# Shaping an antibody against 3-hydroxyacyl-ACP dehydratase

The target was 3-hydroxyacyl-ACP dehydratase from Corallincola: MELPTVSDVITSEASVTLQMTIDDALPYFKGHFPNAPILPGVALLNWAEHFAKQYFILNAVFKGVDNLKFQQVVKPCSLLNLSLSYNQEKQSVQFEYTSPEHKHASGRILFTS

The starting antibody Fv was: VH: QVQLVQSGAEVKKPGSSVKVSCKASGGTFSNDLISWVRQAPGQGLEWMGWILTSNGRTNYAQKFQGRVIITADESSNTAYMELNSLKSEDTAVYYCAKYEILRAKKSNLILGIYLDIWGQGTMVTVSS VL: DIVLTQTPLSLPVSLGDQASISCRSSQSVLKNNPNGSIHWYLQKPGQSPKLLIYKDSDRASGVPDRFSGSGSGTDFTLKISRVEAEDLGVYFCSQMGHEYSTTFGAGTKLELK

Modelled complex:
């Protein structure tokens, strides 16, 4: 799995936001949709899981995902925000991908304790 | 203050196994991340792997995959490292060490993870 | 795999000198990334390693202010403003990688001329 370039990490009381650049050189854009590169939804989910583990849940095991929504497709862009919110009681992480003009994806990743 | 107390020195023959213990004193292992690190004579530090004491999950350095077994017994506050198929190059001091996990108070964000508390070390000598 | 390159491997000094030890990471360290921070340990002769600096620049409890850590990206430095006899030993830098794996530099021996 190749990860996006993270240019900044912004923390708040409720969430962590990763500011990312989606480079057209990422392998996910090769061979799919000629002349219209689109980031696969599975890549967005895998990235959200990776960063959720990195920032909140020490070596947790992926159990599942619910409320998964894919809205506006993600193309190569200079700014994509991934927001993560941890619920320690439920061992879950809510994620949302946004850009300045669109909501792109959201869901809740479930982990085993 | 928590201290890590390791088992005593061992002399082993090539091809045998060694099991080193690491006991928490002045506290308990409760959802702790315990690492094993070795140091051959006159050489640097070499990470072997860790265990999460609450559920027994492990991560091993590739060099030791298949030869190392790290376990923990939360009820006795003891972690163990077993190294199999010993060779002379396994002669080293073996340390256990506990990671400190620094978190942001409200967001529970992990701010840093580093080896805070080290055991005294256990010398394992492998010779014919 | 993360590789940490320490220089120099041996640093002969006189007491009272300033000392500077370099640690270069094969991966860039992003601010607020817990897996990318550099930590420094001192191992005195016959002793276990002890934490000296964590999160690039924070001194561990009881560490005198003559020790300072700095750096960003791939380049990190430990400085001792005035070397004392108790500072002699081997200094290791460390960084966590994927799945909280740990890498150490080869060490820098601080010794008297």
């Amino acid at each position: 799995m190749e990860l996006p370039t993270v240019s900044d990490v912004i923390t708040s009381e409720a969430s962590v936001t990763l500011q990312m650049t989606i480079d057209d050189a990422l392998p996910y854009f090769k061979g799919h949709f000629p002349n219209a590169p689109i980031l696969p939804g599975v890549a967005l989910l895998n990235w959200a899981e990776h960063f959720a583990k990195q920032y909140f849940i020490l070596n947790a095991v992926f159990k599942g995902v619910d409320n998964l929504k894919f809205q506006q497709v993600v193309k190569p862009c200079s700014l994509l925000n991934l927001s993560l919110s941890y619920n320690q009681e439920k061992q879950s992480v809510q994620f949302e991908y946004t850009s300045p003009e669109h909501k792109h994806a959201s869901g809740r990743i479930l982990f085993t304790s | 203050q928590v201290q890590l107390v390791q088992s005593g020195a061992e002399v082993k023959k090539p091809g045998s196994s060694v099991k080193v213990s690491c006991k928490a004193s002045g506290g308990t292992f409760s959802n702790d991340l315990i690492s094993w690190v070795r140091q051959a004579p006159g050489q640097g530090l070499e990470w072997m792997g860790w265990i999460l004491t609450s559920n027994g999950r492990t991560n091993y350095a590739q060099k030791f995959q298949g030869r190392v077994i790290i376990t923990a017994d939360e009820s006795s506050n003891t972690a163990y490292m077993e190294l199999n198929s010993l060779k002379s190059e396994d002669t080293a001091v073996y340390y256990c060490a506990k990671y400190e996990i620094l978190r942001a108070k409200k967001s529970n964000l992990i701010l840093g993870i580093y080896l805070d508390i080290w055991g005294q070390g256990t010398m394992v000598t492998v010779s014919s | 795999d993360i590789v940490l390159t320490q220089t120099p491997l041996s640093l002969p000094v006189s007491l009272g000198d300033q000392a500077s030890i370099s640690c270069r990471s094969s991966q860039s360290v992003l601010k607020n990334n817990p897996n990318g921070s550099i930590h420094w340990y001192l191992q005195k002769p016959g002793q276990s390693p002890k934490l000296l600096i964590y999160k690039d620049s924070d001194r561990a409890s009881g560490v005198p202010d003559r020790f300072s850590g700095s750096g960003s990206g791939t380049d990190f430095t430990l400085k001792i403003s005035r070397v004392e006899a108790e500072d002699l030993g081997v200094y290791f830098c460390s960084q966590m990688g994927h799945e909280y794996s740990t890498t150490f530099g080869a060490g820098t021996k601080l010794e008297l001329k």

Every structure and change in binding described here was predicted by computer, not measured.

## The CDR3 loops and their neighbours

Trial 1 made the substitutions H:p.Arg103Tyr/H:p.Ser107Thr in CDR-H3. (H: and L: mark the sequentially numbered heavy and light chains; target residues have no prefix.) H:Arg103 had hydrogen-bonded to the Phe56 backbone, while H:Ser107 had grazed Ser12, Glu13 and Phe56. The binder bearing this pair was predicted to stick less well than the parent, meaning the best design so far. No reliable bound structure emerged, though tyrosine may have been unable to replace arginine's long, flexible hydrogen-bond donor.

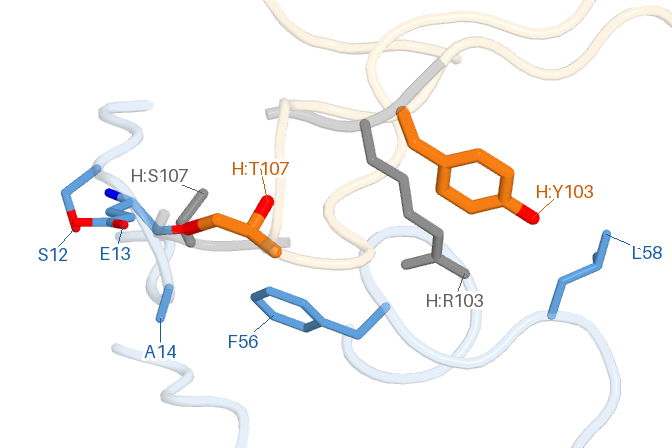
H:p.Arg103Tyr/H:p.Ser107Thr near Ser12, Glu13 and Phe56, with old side chains gray, new ones orange and target residues blue. Here and below, any dashes link polar atoms that lie close in one sampled model; the description keeps to bonds found in a majority of the models.

Trial 2 introduced H:p.Ser54Gly/L:p.Tyr100His. H:Ser54 in CDR-H2 had no lasting target contact; L:Tyr100 in CDR-L3 had rested on Leu58 and hydrogen-bonded to the backbones of Lys53 and Gln54. This variant was predicted to bind far better and became the parent.

The histidine kept Leu58 and the Gln54 bond, while the glycine stayed clear of the target. In CDR-L1, L:Asn35 gained packing against Tyr55, as L:Asn32 released Val9 and L:Asn33 lost its bond to Gln54. A smaller polar ring may have let the light chain settle differently, but the contacts did not explain so large a gain or reveal which substitution caused it.

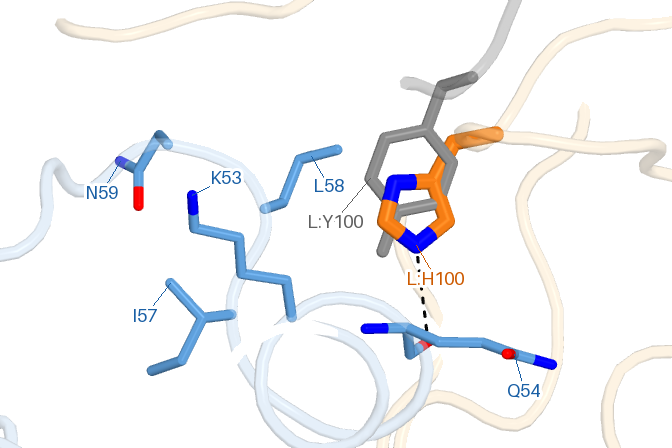
L:p.Tyr100His beside Lys53, Gln54 and Leu58.

Trial 3 tested H:p.Ile101Leu/H:p.Leu109Thr. H:Ile101 had leaned on Leu58, and H:Leu109 had nestled among Thr11, Val16, Tyr55 and Phe56. In this mutant, predicted binding was greatly diminished. Its placement was too uncertain to read contacts from, but a short, polar threonine would plausibly cover that largely hydrophobic patch less well than leucine.

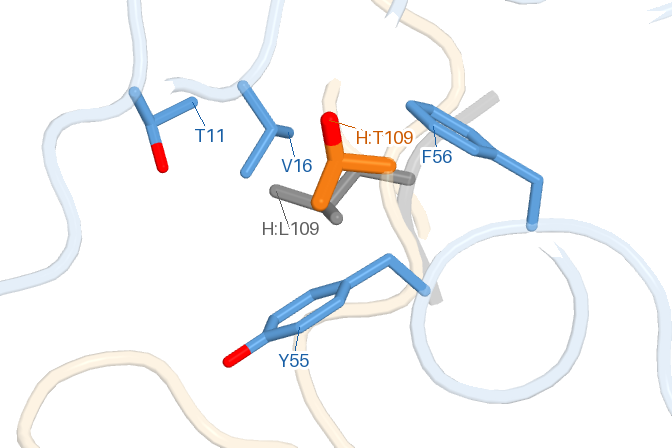
H:p.Leu109Thr among Thr11, Val16, Tyr55 and Phe56.

Trial 4 paired H:p.Asn108Ile/L:p.Lys31His. H:Asn108 had packed against Tyr86 and hydrogen-bonded to Gln88, whereas L:Lys31 had only brushed Asp8 and Val9. In the model, the pair appeared to leave the binder much worse at binding. There was no dependable complex to inspect. Isoleucine's inability to form side-chain hydrogen bonds may have mattered, as may the loss of positive charge near Asp8.

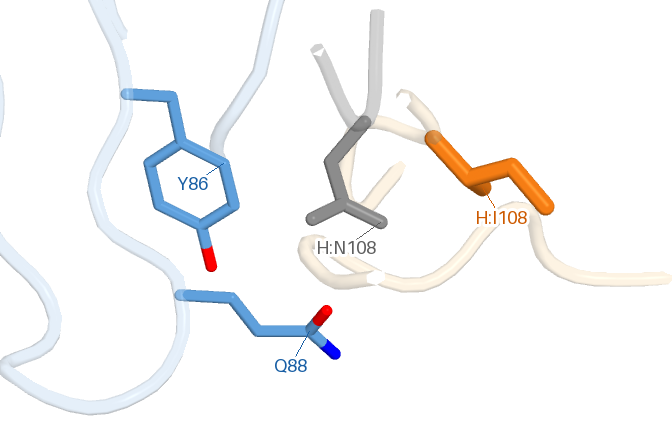
H:p.Asn108Ile near Tyr86 and Gln88, with the variant overlaid on the parent's pose.

## The light chain at Gln54 and Tyr55

Trial 5 made H:p.Asn55Gln/L:p.His100Thr. H:Asn55 had skimmed Asn59, and L:His100 had bonded to the Gln54 backbone while lying against Leu58. As a result of these substitutions, computed affinity decreased.

Threonine still touched Leu58 but lost the backbone bond, perhaps because it was too short to do both. H:Ser107 also lost a backbone bond to Glu13, and L:Asn35 its packing on Tyr55. The new glutamine reached Val61 and bonded to the Asn59 backbone, a reminder that added contacts need not mean a better design.

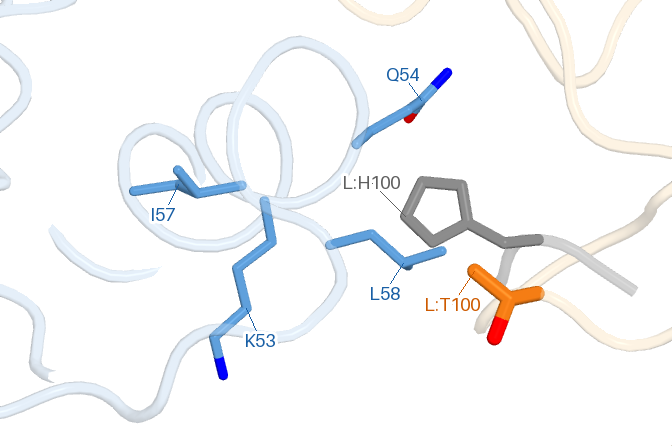
L:p.His100Thr beside Lys53, Gln54 and Leu58.

Trial 6 introduced H:p.Ala104Ser/L:p.Asn33Asp. H:Ala104 had no persistent contact, and L:Asn33 had only just reached Tyr55. Once the pair was in the sequence, predicted affinity was higher, and this design became the parent.

L:Asp33 both packed against Tyr55 and hydrogen-bonded to it. Gln54 gained hydrogen bonds with L:Asn35 and the backbones of L:Gly97 and L:Glu99, although H:Ser107 lost its Glu13 bond and H:Leu109 left Thr11. A carboxylate is a strong hydrogen-bond acceptor and may have helped seat the light chain against this helix. H:Ser104 made no steady contact, but an indirect contribution remained possible.

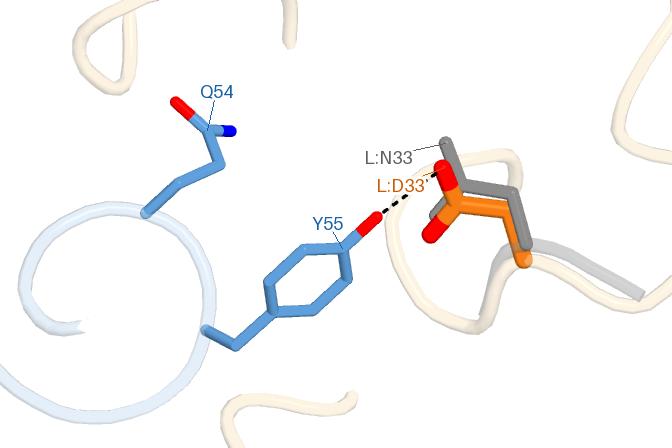
L:p.Asn33Asp next to Gln54 and Tyr55.

Trial 7 tested L:p.Asn35Val/L:p.Glu99Ile. L:Asn35 had bonded to Gln54 and rested on Tyr55; L:Glu99 had bonded to Gln54 through its own backbone. The binder bearing both was expected to hold the target less well than the parent.

Isoleucine kept the backbone bond and added packing against His50 and Lys53. Valine touched Gln54 and Tyr55 without a hydrogen bond. Extra nonpolar contact seemed a poor exchange for polar groups here.

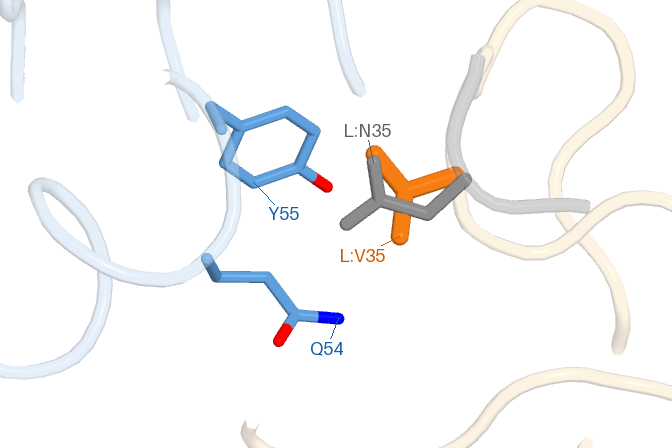
L:p.Asn35Val next to Gln54 and Tyr55.

Trial 8 combined H:p.Arg103Tyr/L:p.Asn35Val, replacing the arginine bonded to the Phe56 backbone and the asparagine that met Gln54 and Tyr55. The variant was predicted to bind far worse. Valine again packed without bonding, and the tyrosine found no stable partner. H:Ile101 also left Leu58, and H:Lys106 lost its salt bridge to Glu13, suggesting a wider disturbance of CDR-H3.

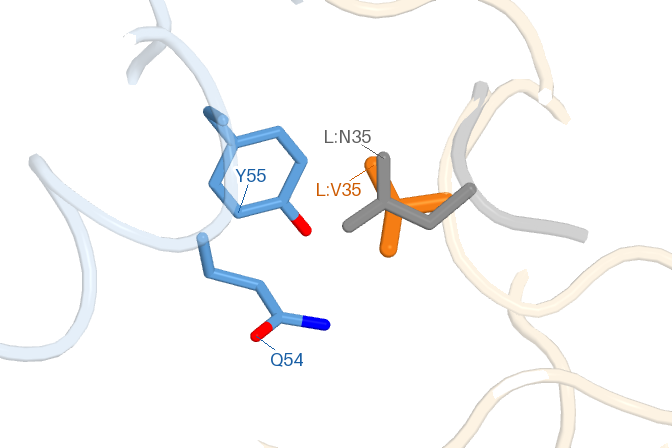
L:p.Asn35Val with the target's Gln54 and Tyr55.

Trial 9 paired H:p.Arg103Tyr/L:p.Glu99Ile, at positions that had hydrogen-bonded to Phe56 and Gln54, respectively. In this mutant, modelled binding was sharply diminished.

Isoleucine preserved the backbone bond to Gln54, but tyrosine merely grazed Leu58. H:Ile101 lost its packing on Leu58, and H:Arg57 its bond there. Both pairings with H:p.Arg103Tyr cost more than the two light-chain substitutions together, which pointed to the arginine's importance, although it was never changed alone.

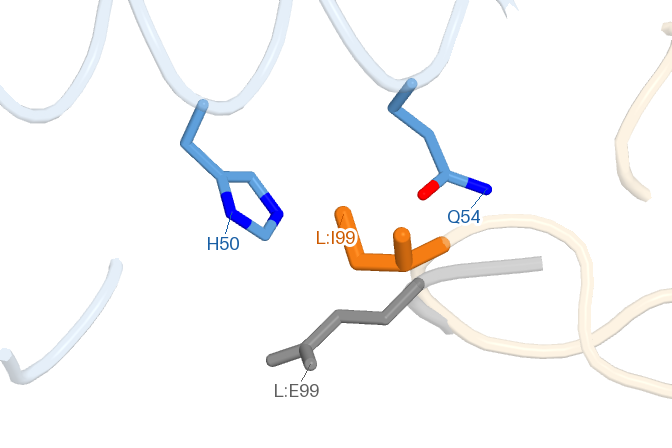
L:p.Glu99Ile near His50 and Gln54.

## Around Phe56 and Leu58

Trial 10 made H:p.Leu109Asn/L:p.Asn35Phe. The leucine had touched Val16, Tyr55 and Phe56, and the asparagine had bonded to Gln54 and packed against Tyr55. In the model, these substitutions left the antibody a much poorer binder.

H:Asn109 retained Val16 and Phe56 but lost Tyr55, while L:Phe35 lay against Gln54 and Tyr55 with no hydrogen bond. The chemistry was probably mismatched at both sites, with an amide facing hydrophobic groups and a nonpolar ring facing glutamine.

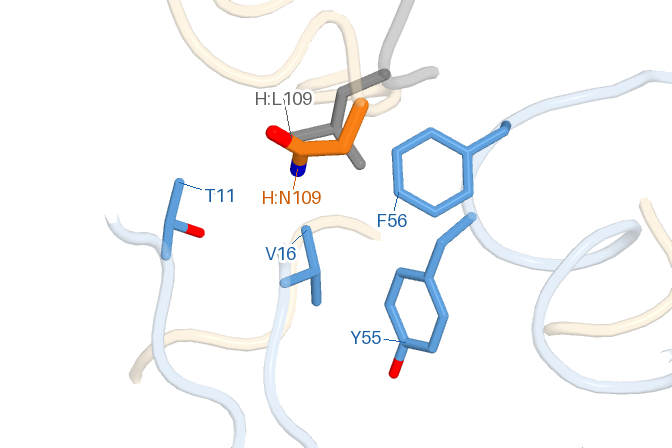
H:p.Leu109Asn among Val16, Tyr55 and Phe56.

Trial 11 introduced H:p.Arg57Gly/L:p.Pro34Gln. H:Arg57 in CDR-H2 had bonded to the Leu58 backbone, and L:Pro34 had sat against Thr11 and Tyr55. With these substitutions, predicted affinity fell. Glycine scarcely reached Asn59, and glutamine made no lasting contact. Besides removing contacts, adding a glycine and losing a proline may have loosened both loops.

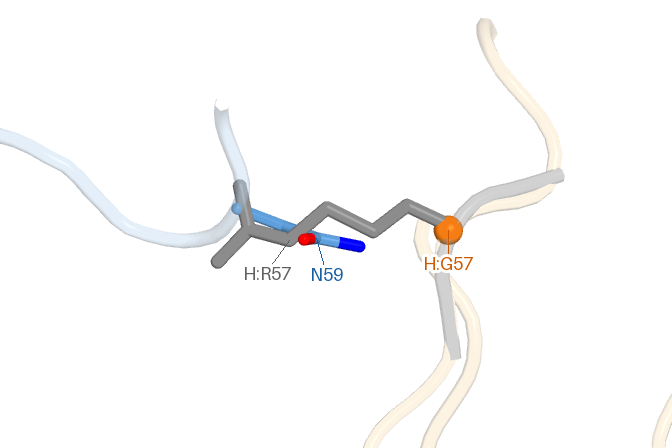
H:p.Arg57Gly near Asn59, with the parent overlaid on the variant's pose.

Trial 12 tested L:p.Asp33Met/L:p.His100Ile. In the parent, the aspartate had bonded to and packed against Tyr55, while the histidine had touched Leu58 and bonded to the Lys53 and Gln54 backbones. Once both were replaced, expected affinity was far lower.

Methionine only brushed Val9, Gln54 and Tyr55, and isoleucine kept just the Leu58 packing. L:Asn35 lost its hold too. The likely problem was that neither hydrophobic replacement could sustain the hydrogen bonds along the target helix.

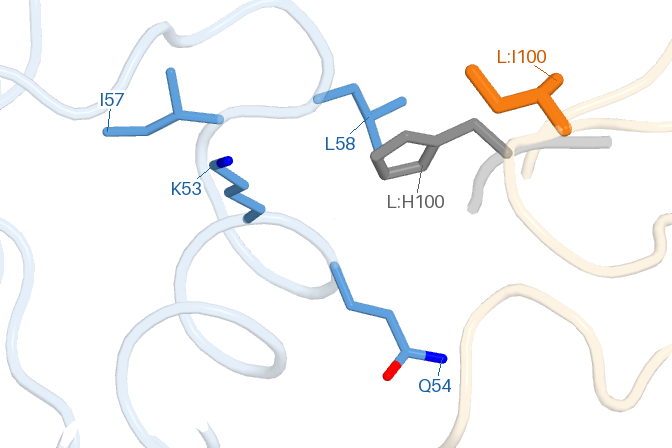
L:p.His100Ile beside Lys53, Gln54 and Leu58.

Trial 13 combined H:p.Asn55Phe/H:p.Ile110Phe. H:Asn55 had lightly touched Val61. H:Ile110 had packed against Tyr55, Phe56 and Ile57, with a backbone-to-backbone bond to Tyr55. The binder bearing both rings was predicted to stick less well than the parent.

H:Phe55 packed against Val61, and H:Phe110 added Gln54 and Leu58 to the existing contacts. However, H:Ile101 left Leu58, L:Asn35 lost its Gln54 bond, and H:Arg57 came near the likewise positive Lys53. The extra bulk may have displaced its neighbours.

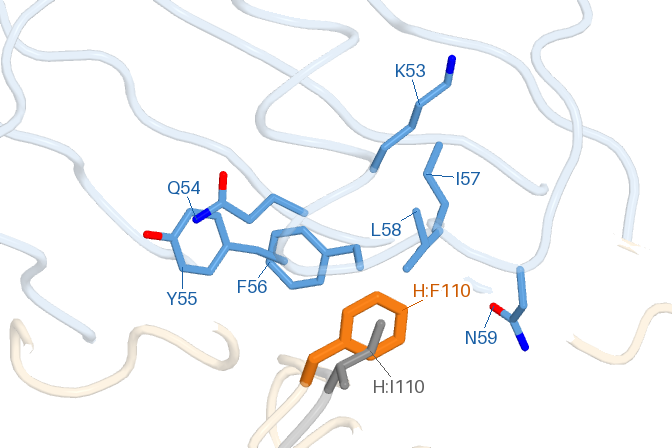
H:p.Ile110Phe along the target stretch from Lys53 to Asn59.

Trial 14 made H:p.Ser107Asp/H:p.Ile110Arg. The serine had rested on Ala14, and the isoleucine had covered Tyr55, Phe56 and Ile57. The variant was computed to bind far worse. It could not be placed with confidence, but putting charged groups against these mostly nonpolar residues would plausibly cost favorable interactions with water.

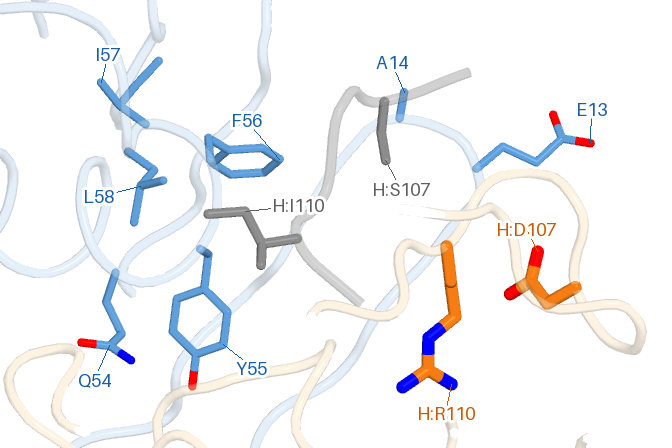
H:p.Ser107Asp/H:p.Ile110Arg near Glu13, Ala14, Tyr55 and Phe56, with the variant overlaid on the parent's pose.

Trial 15 paired H:p.Leu109Arg/L:p.Asn35Tyr. The leucine had sat among Val16, Tyr55 and Phe56, and the asparagine had engaged Gln54 and Tyr55. In this mutant, predicted binding was greatly reduced.

Arginine packed against Thr11, Val16 and Phe56 and bonded to the Ser12 backbone, but lost Tyr55. Tyrosine touched Gln54 and Tyr55 and bonded to the Gln54 backbone. Meanwhile H:Leu33, H:Arg57 and H:Ile101 lost their Leu58 interactions. Accommodating the larger side chains may have shifted the heavy chain.

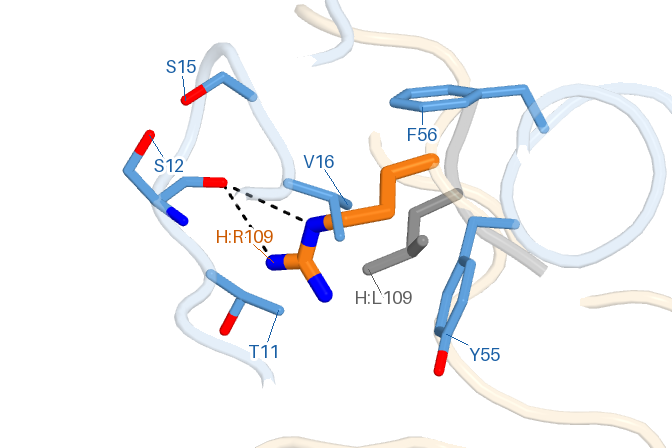
H:p.Leu109Arg among Thr11, Ser12, Val16, Tyr55 and Phe56.

## The CDR1 loops and their partners

Trial 16 introduced H:p.Arg103Leu/L:p.Asn32Tyr. The arginine had bonded to the Phe56 backbone, and the asparagine had skimmed Val9. In the model, the pair appeared to leave binding much weaker.

Leucine made no steady contact. L:Tyr32 packed against Gln54 and bonded to it through its own backbone, but L:Asp33 and L:Asn35 lost their hydrogen bonds. The ring may have disrupted that network, while leucine, like tyrosine before it, did not replace the arginine's bond.

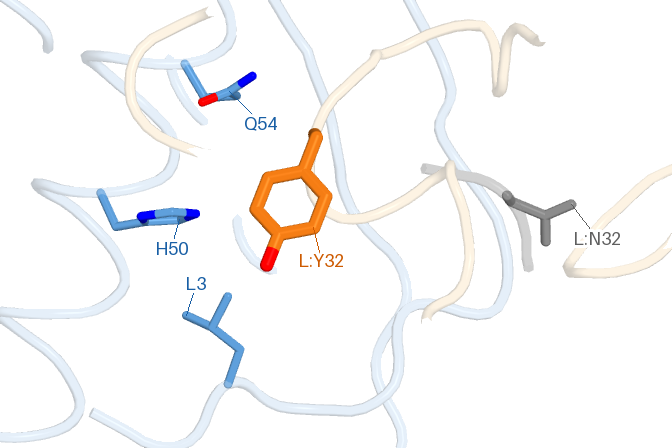
L:p.Asn32Tyr near Leu3, His50 and Gln54, with the parent overlaid on the variant's pose.

Trial 17 tested H:p.Leu33Tyr/H:p.Leu52Ser. These leucines, in CDR-H1 and CDR-H2, had packed against Leu58 and Asn59, respectively. After the substitutions, predicted affinity held about level, and the parent was retained.

Tyrosine kept the Leu58 contact, and both new side chains hydrogen-bonded to Asn59. H:Arg57 moved its bond from the Leu58 backbone to that of Asn59, while L:Asn35 and L:Gly97 lost theirs to Gln54. Gains and losses may have cancelled out.

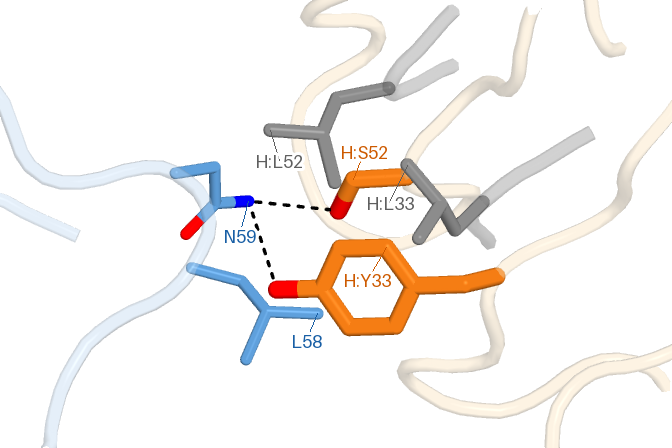
H:p.Leu33Tyr/H:p.Leu52Ser beside Leu58 and Asn59.

## The whole interface

The best design came from trial 6 and carried H:p.Ser54Gly/H:p.Ala104Ser/L:p.Asn33Asp/L:p.Tyr100His. It was predicted to bind far better than the starting antibody, with moderate confidence in the modelled interface.

Its sequence was: VH: QVQLVQSGAEVKKPGSSVKVSCKASGGTFSNDLISWVRQAPGQGLEWMGWILTGNGRTNYAQKFQGRVIITADESSNTAYMELNSLKSEDTAVYYCAKYEILRSKKSNLILGIYLDIWGQGTMVTVSS VL: DIVLTQTPLSLPVSLGDQASISCRSSQSVLKNDPNGSIHWYLQKPGQSPKLLIYKDSDRASGVPDRFSGSGSGTDFTLKISRVEAEDLGVYFCSQMGHEHSTTFGAGTKLELK

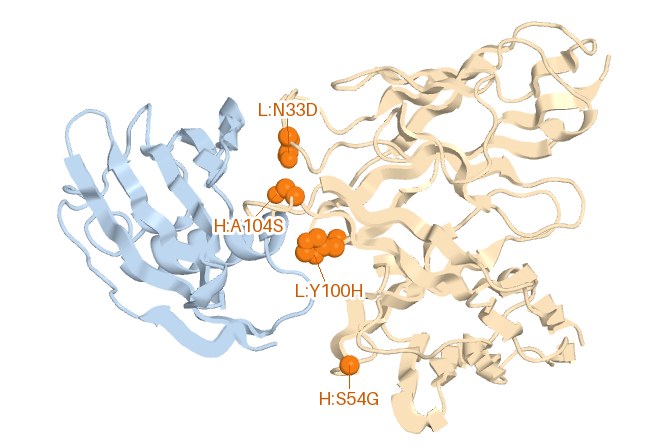
The final complex, with the target pale blue, the binder pale orange and side chains that differ from the start as orange spheres.

The predictions favored compact polar light-chain residues along the target helix: L:Asp33 at Tyr55, L:Asn35 at Gln54, and L:His100 linking the helix backbone with Leu58. From the heavy chain they favored medium-sized aliphatic residues, H:Leu109 and H:Ile110, over Val16, Tyr55, Phe56 and Ile57, with H:Arg103 reaching the Phe56 backbone. Keeping H:Arg57 and L:Pro34 was also preferred, whereas H:Leu33 and H:Leu52 tolerated a joint change to hydrogen-bonding side chains.

Because every substitution came in a pair, these preferences remained inferences. On that footing, the predictions argued against polar or charged groups on the hydrophobic patch, nonpolar replacements for the light chain's hydrogen-bonding residues, and bulky side chains that gained contacts at their neighbours' expense.